The target was a DUF86 domain-containing protein from Thermococci: MKIKELLELVDEAIANVKIAIVSNKQRIFESPHTSWEFTKRSLELEDELDRLNKIKDYLSSFEPEEDAEKKFSKEELEELLEYLTLLREMRTHEF

The starting binder was a nanobody (VHH): QVQLVESGGGVVQPGRSLRLSCAASGFMLIYGDTGWYRQAPGKQRELVASIEGLGDSTNYADSVKGRFTISRDNSKNTMYLQMNSLKPEDTAVYYCAKKKSFSPYSLELYWGQGTQVTVSS

In silico complex, binder last:
């Protein structure tokens, strides 16, 4: 897997998290009696976005055509891919 | 495989210092959210200090702020806990730990086997 392919997955995750933040803020506005839960979720999503931006900045320090397996252990790469996949699929579970 | 090995525990008098070490393998500390936990007899395991992967952000339990310092040496893949002004209340088994995910909200951890710290007169 090339670094540029990881960056594409990170960008997809960033886009999905940004969509989830907007959707969650609309729920706060529509449901004032339960706004605490949506406020907490919004803060969590902002933390996920901050983490993704740090991952993007770090990956951008490598050459795009480099092999990710040279920069990450097998376990690290599996953990990273699992995280990115969960965030890419998150929009189907907008609680 | 992820492994965490603690060392540097011992018996010391109140007011003295110790430095704990956590040698990591199977991952690089620069990528991992890691920290120190402790468990006193008859109590639940509690977070003492943590350090964020891909950053320098640290967090401390209120009971240790200003006395304990978490750090890492990425060239040695080793995390440290400098414990100053030790009190009898700091007596516990100390564990290093790593989150199993890049998510800041991961609840699952890899654990070391622990090192005993005893602070007594």
């Amino acid at each position: 897997m090339k670094i540029k392919e990881l960056l594409e997955l990170v960008d997809e995750a960033i886009a999905n998290v940004k969509i989830a933040i907007v959707s969650n803020k609309q729920r706060i506005f529509e449901s004032p009696h339960t706004s605490w839960e949506f406020t907490k979720r919004s803060l969590e999503l902002e933390d996920e976005l901050d983490r993704l931006n740090k991952i993007k900045d770090y990956l951008s320090s490598f050459e795009p055509e480099e092999d990710a397996e040279k920069k990450f252990s097998k376990e690290e790469l599996e953990e990273l891919l699992e995280y990115l996949t969960l965030l890419r699929e998150m929009r189907t579970h907008e609680f | 495989q992820v492994q965490l090995v603690e060392s540097g525990g011992g018996v010391v008098q109140p007011g003295r210092s110790l430095r704990l070490s956590c040698a990591a393998s199977g991952f690089m500390l620069i990528y991992g959210d890691t920290g120190w936990y402790r468990q006193a007899p008859g109590k639940q395991r509690e977070l003492v200090a943590s350090i964020e992967g891909l950053g320098d952000s640290t967090n401390y339990a209120d009971s240790v702020k200003g006395r304990f310092t978490i750090s890492r040496d990425n060239s040695k893949n080793t995390m440290y806990l400098q414990m100053n002004s030790l009190k009898p209340e700091d007596t516990a088994v100390y564990y290093c730990a790593k989150k199993k995910s890049f998510s800041p909200y991961s609840l699952e951890l890899y654990w070391g086997q622990g090192t005993q710290v005893t602070v007594s007169s």

The site was mostly helical. Target E44, D47, E48, D50, E75, E76, E79 and E82 made it acidic, R51, K54 and K71 added positive charge, and I55, Y58, F72, L80 and Y83 offered nonpolar surface. Numbering runs sequentially along each chain, without an antibody scheme. All structures and outcomes came from computational prediction, not from an assay. Each design mutated the incumbent, the best binder so far.

## Design 1: Y105→E

Binder Y105, in CDR3, lay against target E44 and D47 and hydrogen-bonded to D47. Should Y105→E be made, the prediction ran, recognition would deteriorate. No reliable pose emerged; the two acids probably repelled glutamate. The starting binder remained the incumbent.

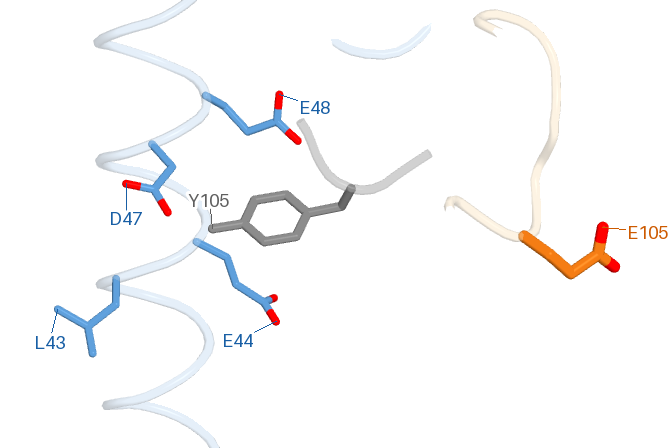
Y105→E laid onto the earlier pose, with the old side chain gray, the new one orange, and target L43, E44, D47 and E48 blue. Dashes in these pictures mark polar contacts in a single prediction; some don't hold up in repeat predictions, and the text doesn't count them.

## Design 2: P104→K

Binder P104 rested on target D47, E48 and R51. When introduced, P104→K had little effect on predicted binding and was not kept. Lysine still touched D47 and R51, and its backbone bonded to E48, suggesting that the proline ring was dispensable.

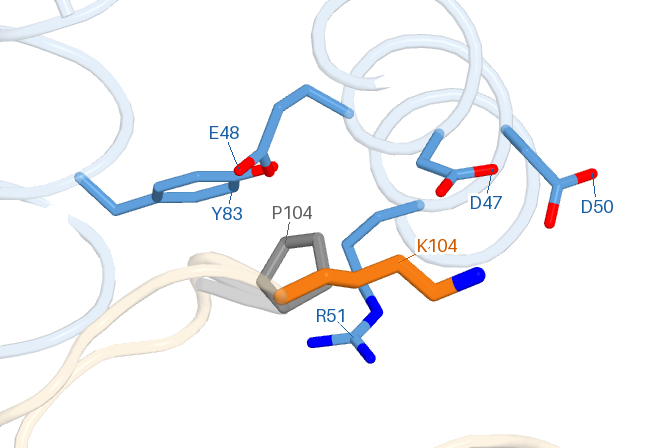
P104→K beside target D47, E48 and R51.

## Design 3: F102→Y

Binder F102 nestled against target E79, L80 and Y83, with a backbone hydrogen bond to R51. Predicted affinity after F102→Y stood below the incumbent's. The variant could not be placed reliably; perhaps the added hydroxyl was costly to bury.

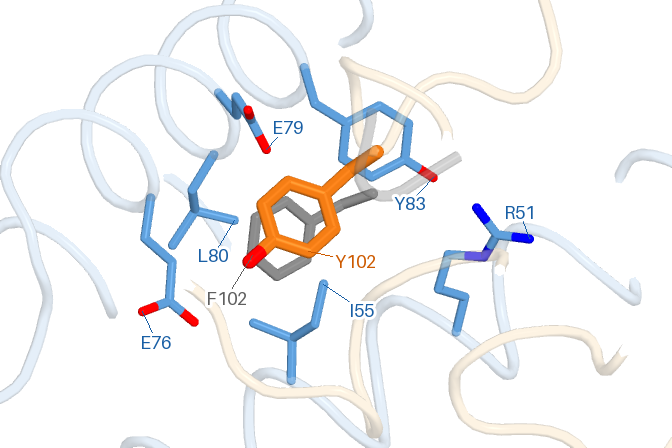
F102→Y among target R51, I55, E79, L80 and Y83.

## Design 4: M28→R

Binder M28, in CDR1, bonded to target E76 through its backbone. With M28→R, recognition was expected to improve. Arginine kept that bond and added one to the backbone of target K71, which methionine's side chain cannot donate, plausibly explaining the gain. This became the incumbent.

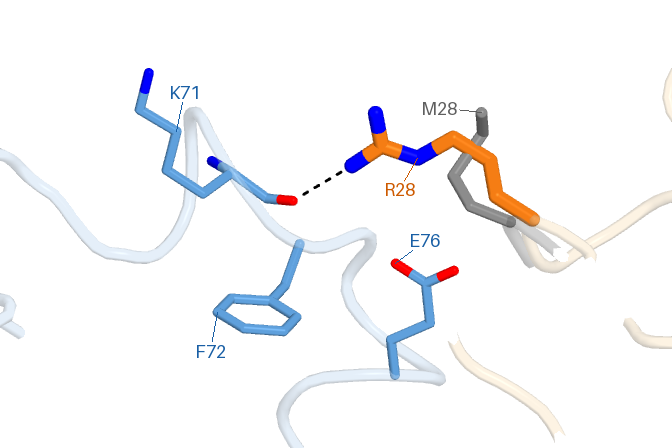
M28→R near target K71, F72 and E76.

## Design 5: S103→D

Binder S103 hydrogen-bonded to target E48 and touched Y83. Introducing S103→D severely impaired predicted binding. The pose was uncertain, but replacing a hydrogen-bond donor with a negative charge beside E48 was probably unfavorable.

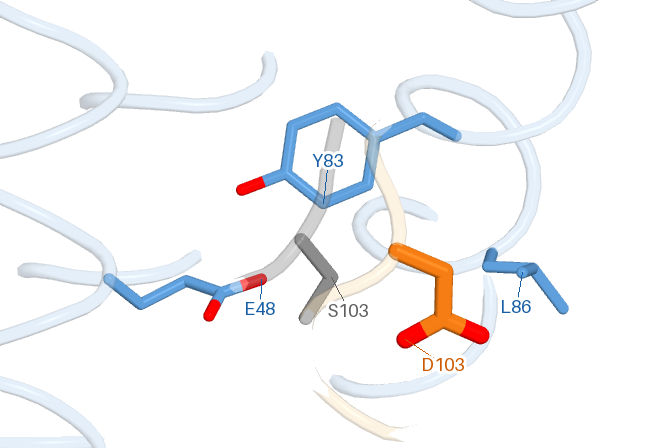
S103→D near target E48, Y83 and L86.

## Design 6: E52→D

Binder E52, in CDR2, formed salt bridges with target R51 and K54. Computed affinity after E52→D fell far below the incumbent's. No dependable pose resulted. Aspartate kept the charge but was one carbon shorter, so reach probably mattered.

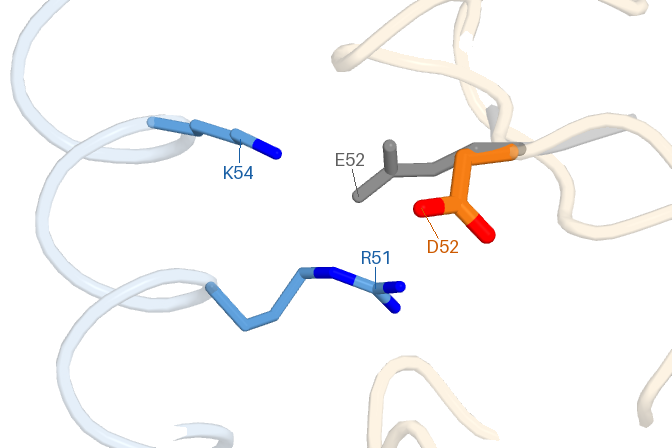
E52→D beside target R51 and K54.

## Design 7: S103→G

S103→G removed the binder side chain that met target E48 and Y83. Recognition was predicted to deteriorate sharply, and the pose was unresolved. Losing the hydroxyl, loosening the loop, or both could have been responsible.

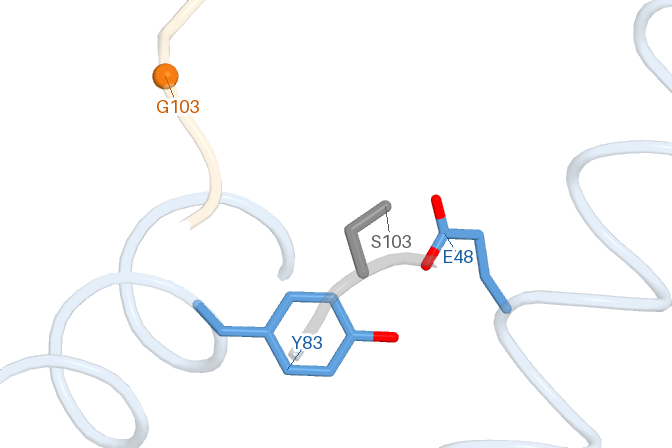
S103→G laid onto the earlier pose, with target E48 and Y83.

## Design 8: K98→N

Binder K98, in CDR3, formed a salt bridge with target E79. In this binder, K98→N greatly weakened modelled binding. No trustworthy pose was found; a shorter, neutral amide presumably could not replace the charge pair.

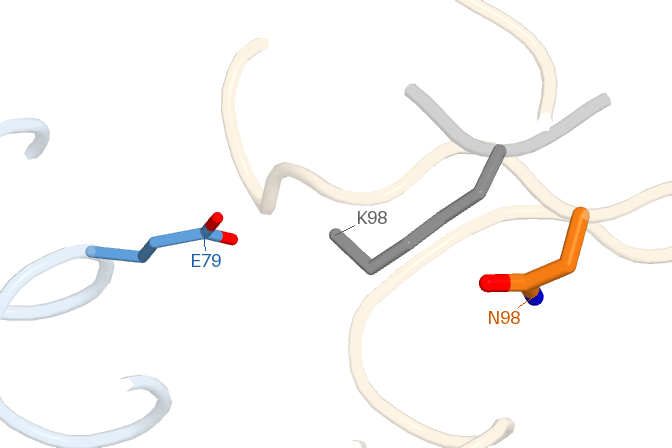
K98→N near target E79.

## Design 9: S103→R

S103→R put a long cation where the binder's serine had contacted target E48 and Y83. Predicted affinity stood below the incumbent's, although arginine formed a salt bridge with E48 and touched target Y83 and L86. These contacts did not explain the loss, though the three substitutions together suggested a need for a small hydrogen-bond donor.

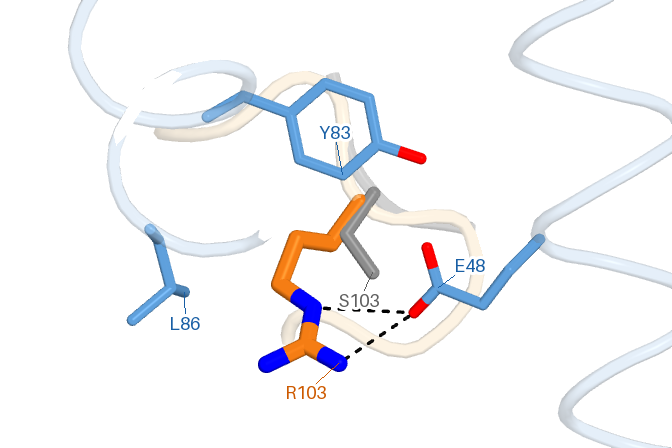
S103→R with target E48, Y83 and L86.

## Design 10: S101→G

Binder S101 only grazed target E79 and Y83. With S101→G, recognition was predicted to improve greatly. The glycine backbone hydrogen-bonded to E79, as did binder Y110. Removing the side chain may have let CDR3 settle closer to the helix. This became the incumbent, retaining R28.

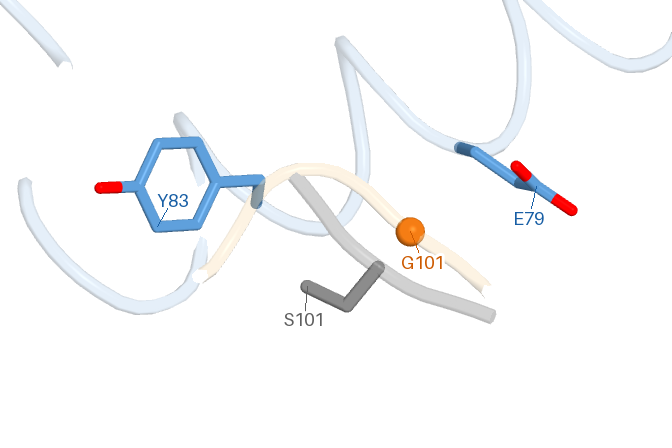
S101→G beside target E79 and Y83.

## Design 11: G101→K/Y105→V

Binder G101 bonded to target E79, while Y105 engaged target E44 and D47. Together, G101→K/Y105→V severely impaired predicted binding. Lysine paired with target E82, but positions 101 and 110 lost their bonds to E79, and valine touched only E44. The new salt bridge apparently could not offset these losses, though neither mutation was tested alone.

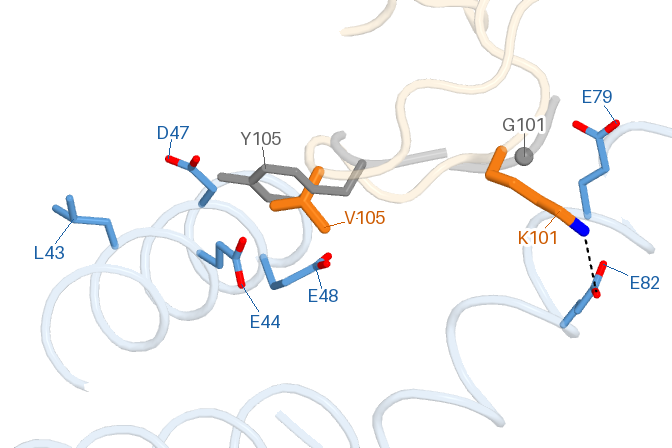
G101→K/Y105→V with target E44, D47, E79 and E82.

## Design 12: R28→Q/F102→Y

In the incumbent, the R28 backbone bonded to target E76, and F102 lay against target I55, E79, L80 and Y83. Computed affinity after R28→Q/F102→Y stood far lower. Both replacements preserved those contacts, leaving the drop unexplained. Tyrosine had already fared poorly alone, and losing a positive charge may have added to the cost.

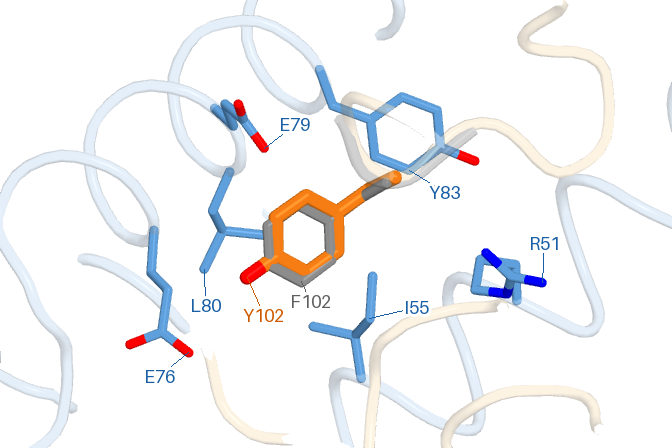
F102→Y, from this pair, among target I55, E79, L80 and Y83.

## Design 13: G32→F

Binder G32, in CDR1, had no consistent contact with the target. Should G32→F be made, recognition was expected to improve. The ring lay across target E76 and E79, probably covering their nonpolar stems. Binder R28 gained a salt bridge to E76, although binder G26 and F27 lost contacts. F32 joined R28 and G101 in the incumbent.

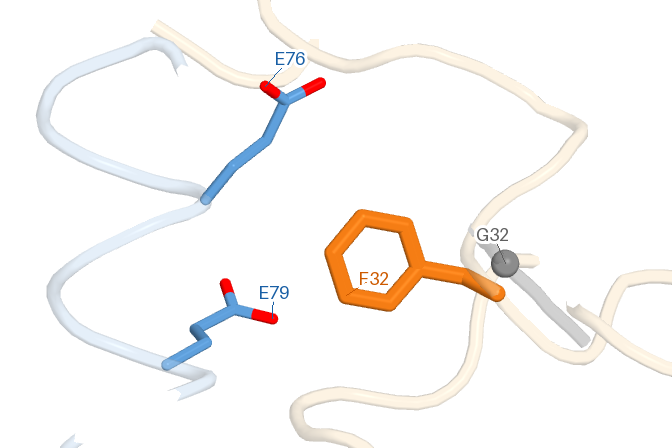
G32→F beside target E76 and E79.

## Design 14: F102→L

Binder F102 still sat against target I55, E79, L80 and Y83. Introducing F102→L greatly impaired predicted binding and left the pose uncertain. With tyrosine also disfavored, this patch seemed to require a large, flat, wholly nonpolar side chain.

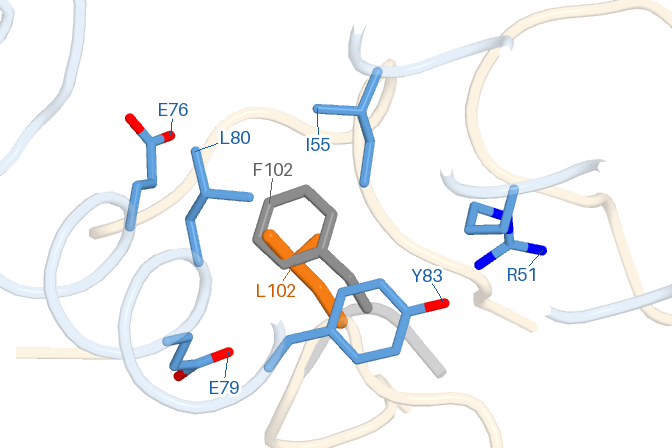
F102→L laid onto the earlier pose, with target I55, E79, L80 and Y83.

## Design 15: Y31→L/L109→F

Binder Y31 touched target Y58, F72 and E76 and hydrogen-bonded to Y58; binder L109 made no lasting contact. Predicted affinity after Y31→L/L109→F stood above the incumbent's, and both mutations were carried forward. Leucine preserved the packing, binder R28 took over bonding to Y58, and F109 still lacked a steady contact. CDR1 may have fitted better, but neither mutation could be credited separately.

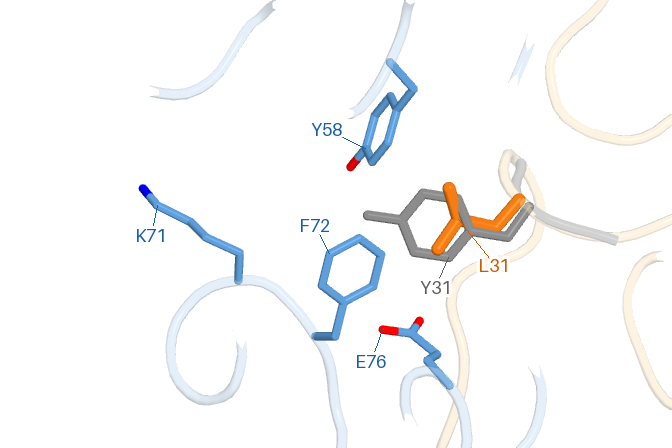
Y31→L among target Y58, K71, F72 and E76.

## Design 16: G101→R

Binder G101 held target E79 through its backbone. With G101→R, recognition was predicted to deteriorate. Arginine formed salt bridges with target E79 and E82, but binder K98 lost its own bridge to E79. The newcomer probably displaced an established partner.

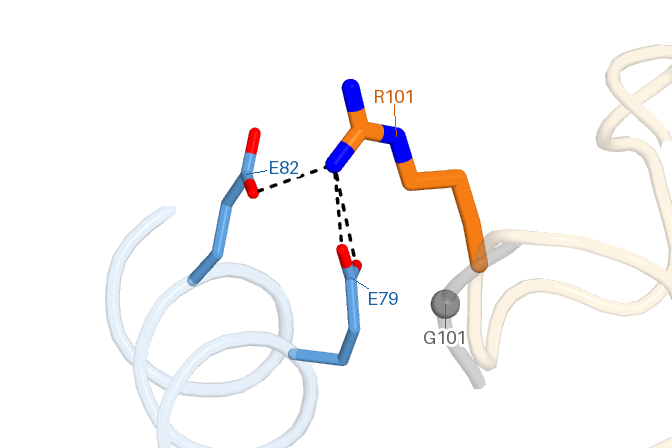
G101→R beside target E79 and E82.

## Design 17: K99→E/Y110→Q

Binder K99 brushed target E79, to which binder Y110 hydrogen-bonded. Introduced together, K99→E/Y110→Q sharply weakened modelled binding. Glutamate made no stable contact, glutamine only skimmed target E75, and binder F102 lost contacts with target R51 and E79. Reversing a charge near this acidic surface may have shifted the loop, though the two effects were not separated.

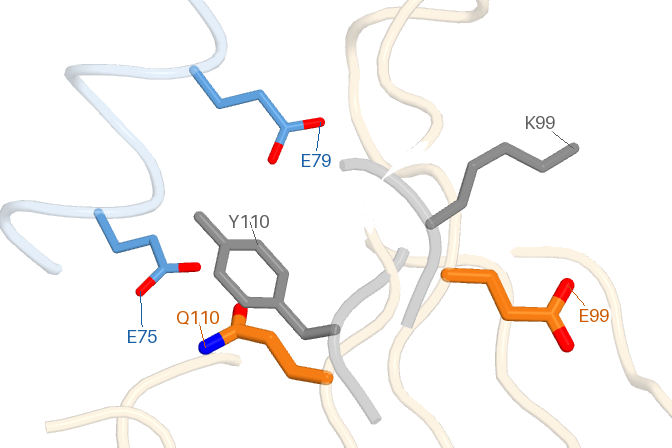
K99→E/Y110→Q near target E75 and E79.

## Design 18: Y110→F

Y110→F removed the binder hydroxyl that bonded to target E79. Predicted affinity stood about level with that of the incumbent, which stayed in place. Phenylalanine scarcely reached E79, suggesting that the hydrogen bond had contributed little.

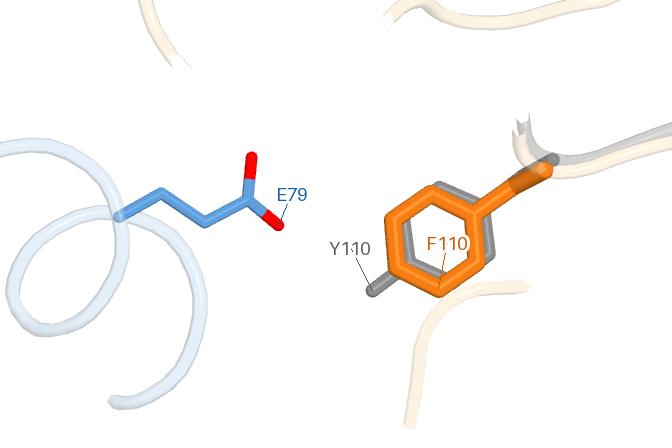
Y110→F beside target E79.

## Design 19: P104→E/Y105→R

Binder P104 contacted target D47, E48 and R51, and Y105 covered target E44 and D47. With P104→E/Y105→R, recognition was expected to deteriorate. Glutamate formed a salt bridge with R51, but arginine made only glancing contact with E44 and E48. Losing the tyrosine ring or placing an acid among acids could have accounted for the result.

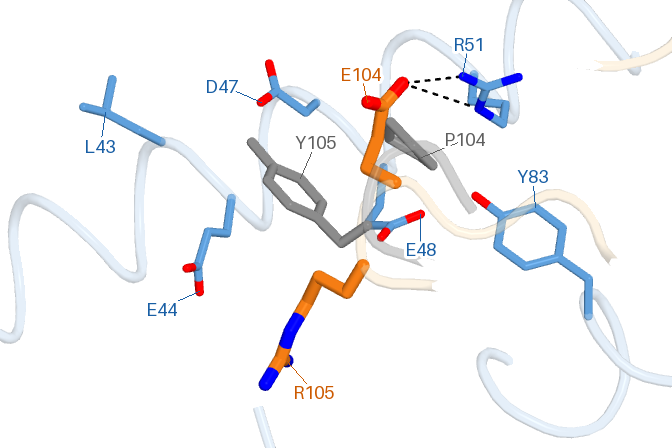
P104→E/Y105→R with target E44, D47, E48 and R51.

## What the target favored

Design 15 was the best overall, carrying M28→R/Y31→L/G32→F/S101→G/L109→F. Its interface was confidently modelled, and its predicted binding far exceeded that of the starting binder.

Its sequence was: QVQLVESGGGVVQPGRSLRLSCAASGFRLILFDTGWYRQAPGKQRELVASIEGLGDSTNYADSVKGRFTISRDNSKNTMYLQMNSLKPEDTAVYYCAKKKGFSPYSLEFYWGQGTQVTVSS

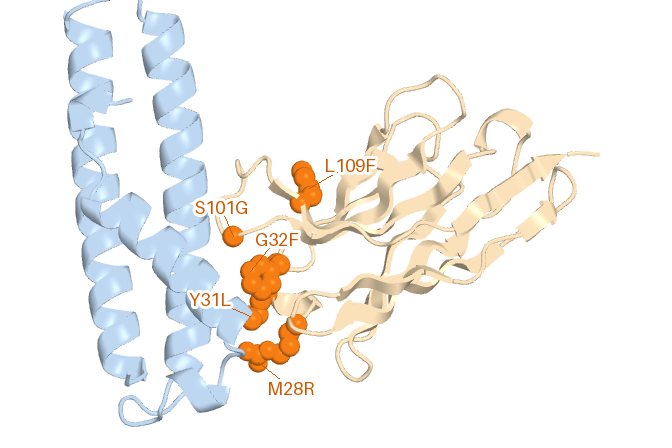
The whole final complex, with the target pale blue, the binder pale orange, and side chains that differ from the start as orange spheres.

In CDR3, the predictions favored lysine at 98 to pair with target E79, glycine at 101 to bring the backbone to that same acid, and phenylalanine at 102 against target I55, L80 and Y83. They also favored a small hydroxyl at 103 for target E48 and tyrosine at 105 over target E44 and D47. In CDR1 they preferred arginine at 28 and an aromatic ring at 32, both near target E76, alongside nonpolar packing at 31. In CDR2, position 52 appeared to need glutamate's reach toward target K54.

Binder position 104 tolerated lysine, and 110 tolerated phenylalanine. The predictions disfavored acids facing the target's acids, shortened salt-bridge partners, a hydroxyl or a smaller side chain at 102, and long cations at 101 or 103, even when these made new salt bridges.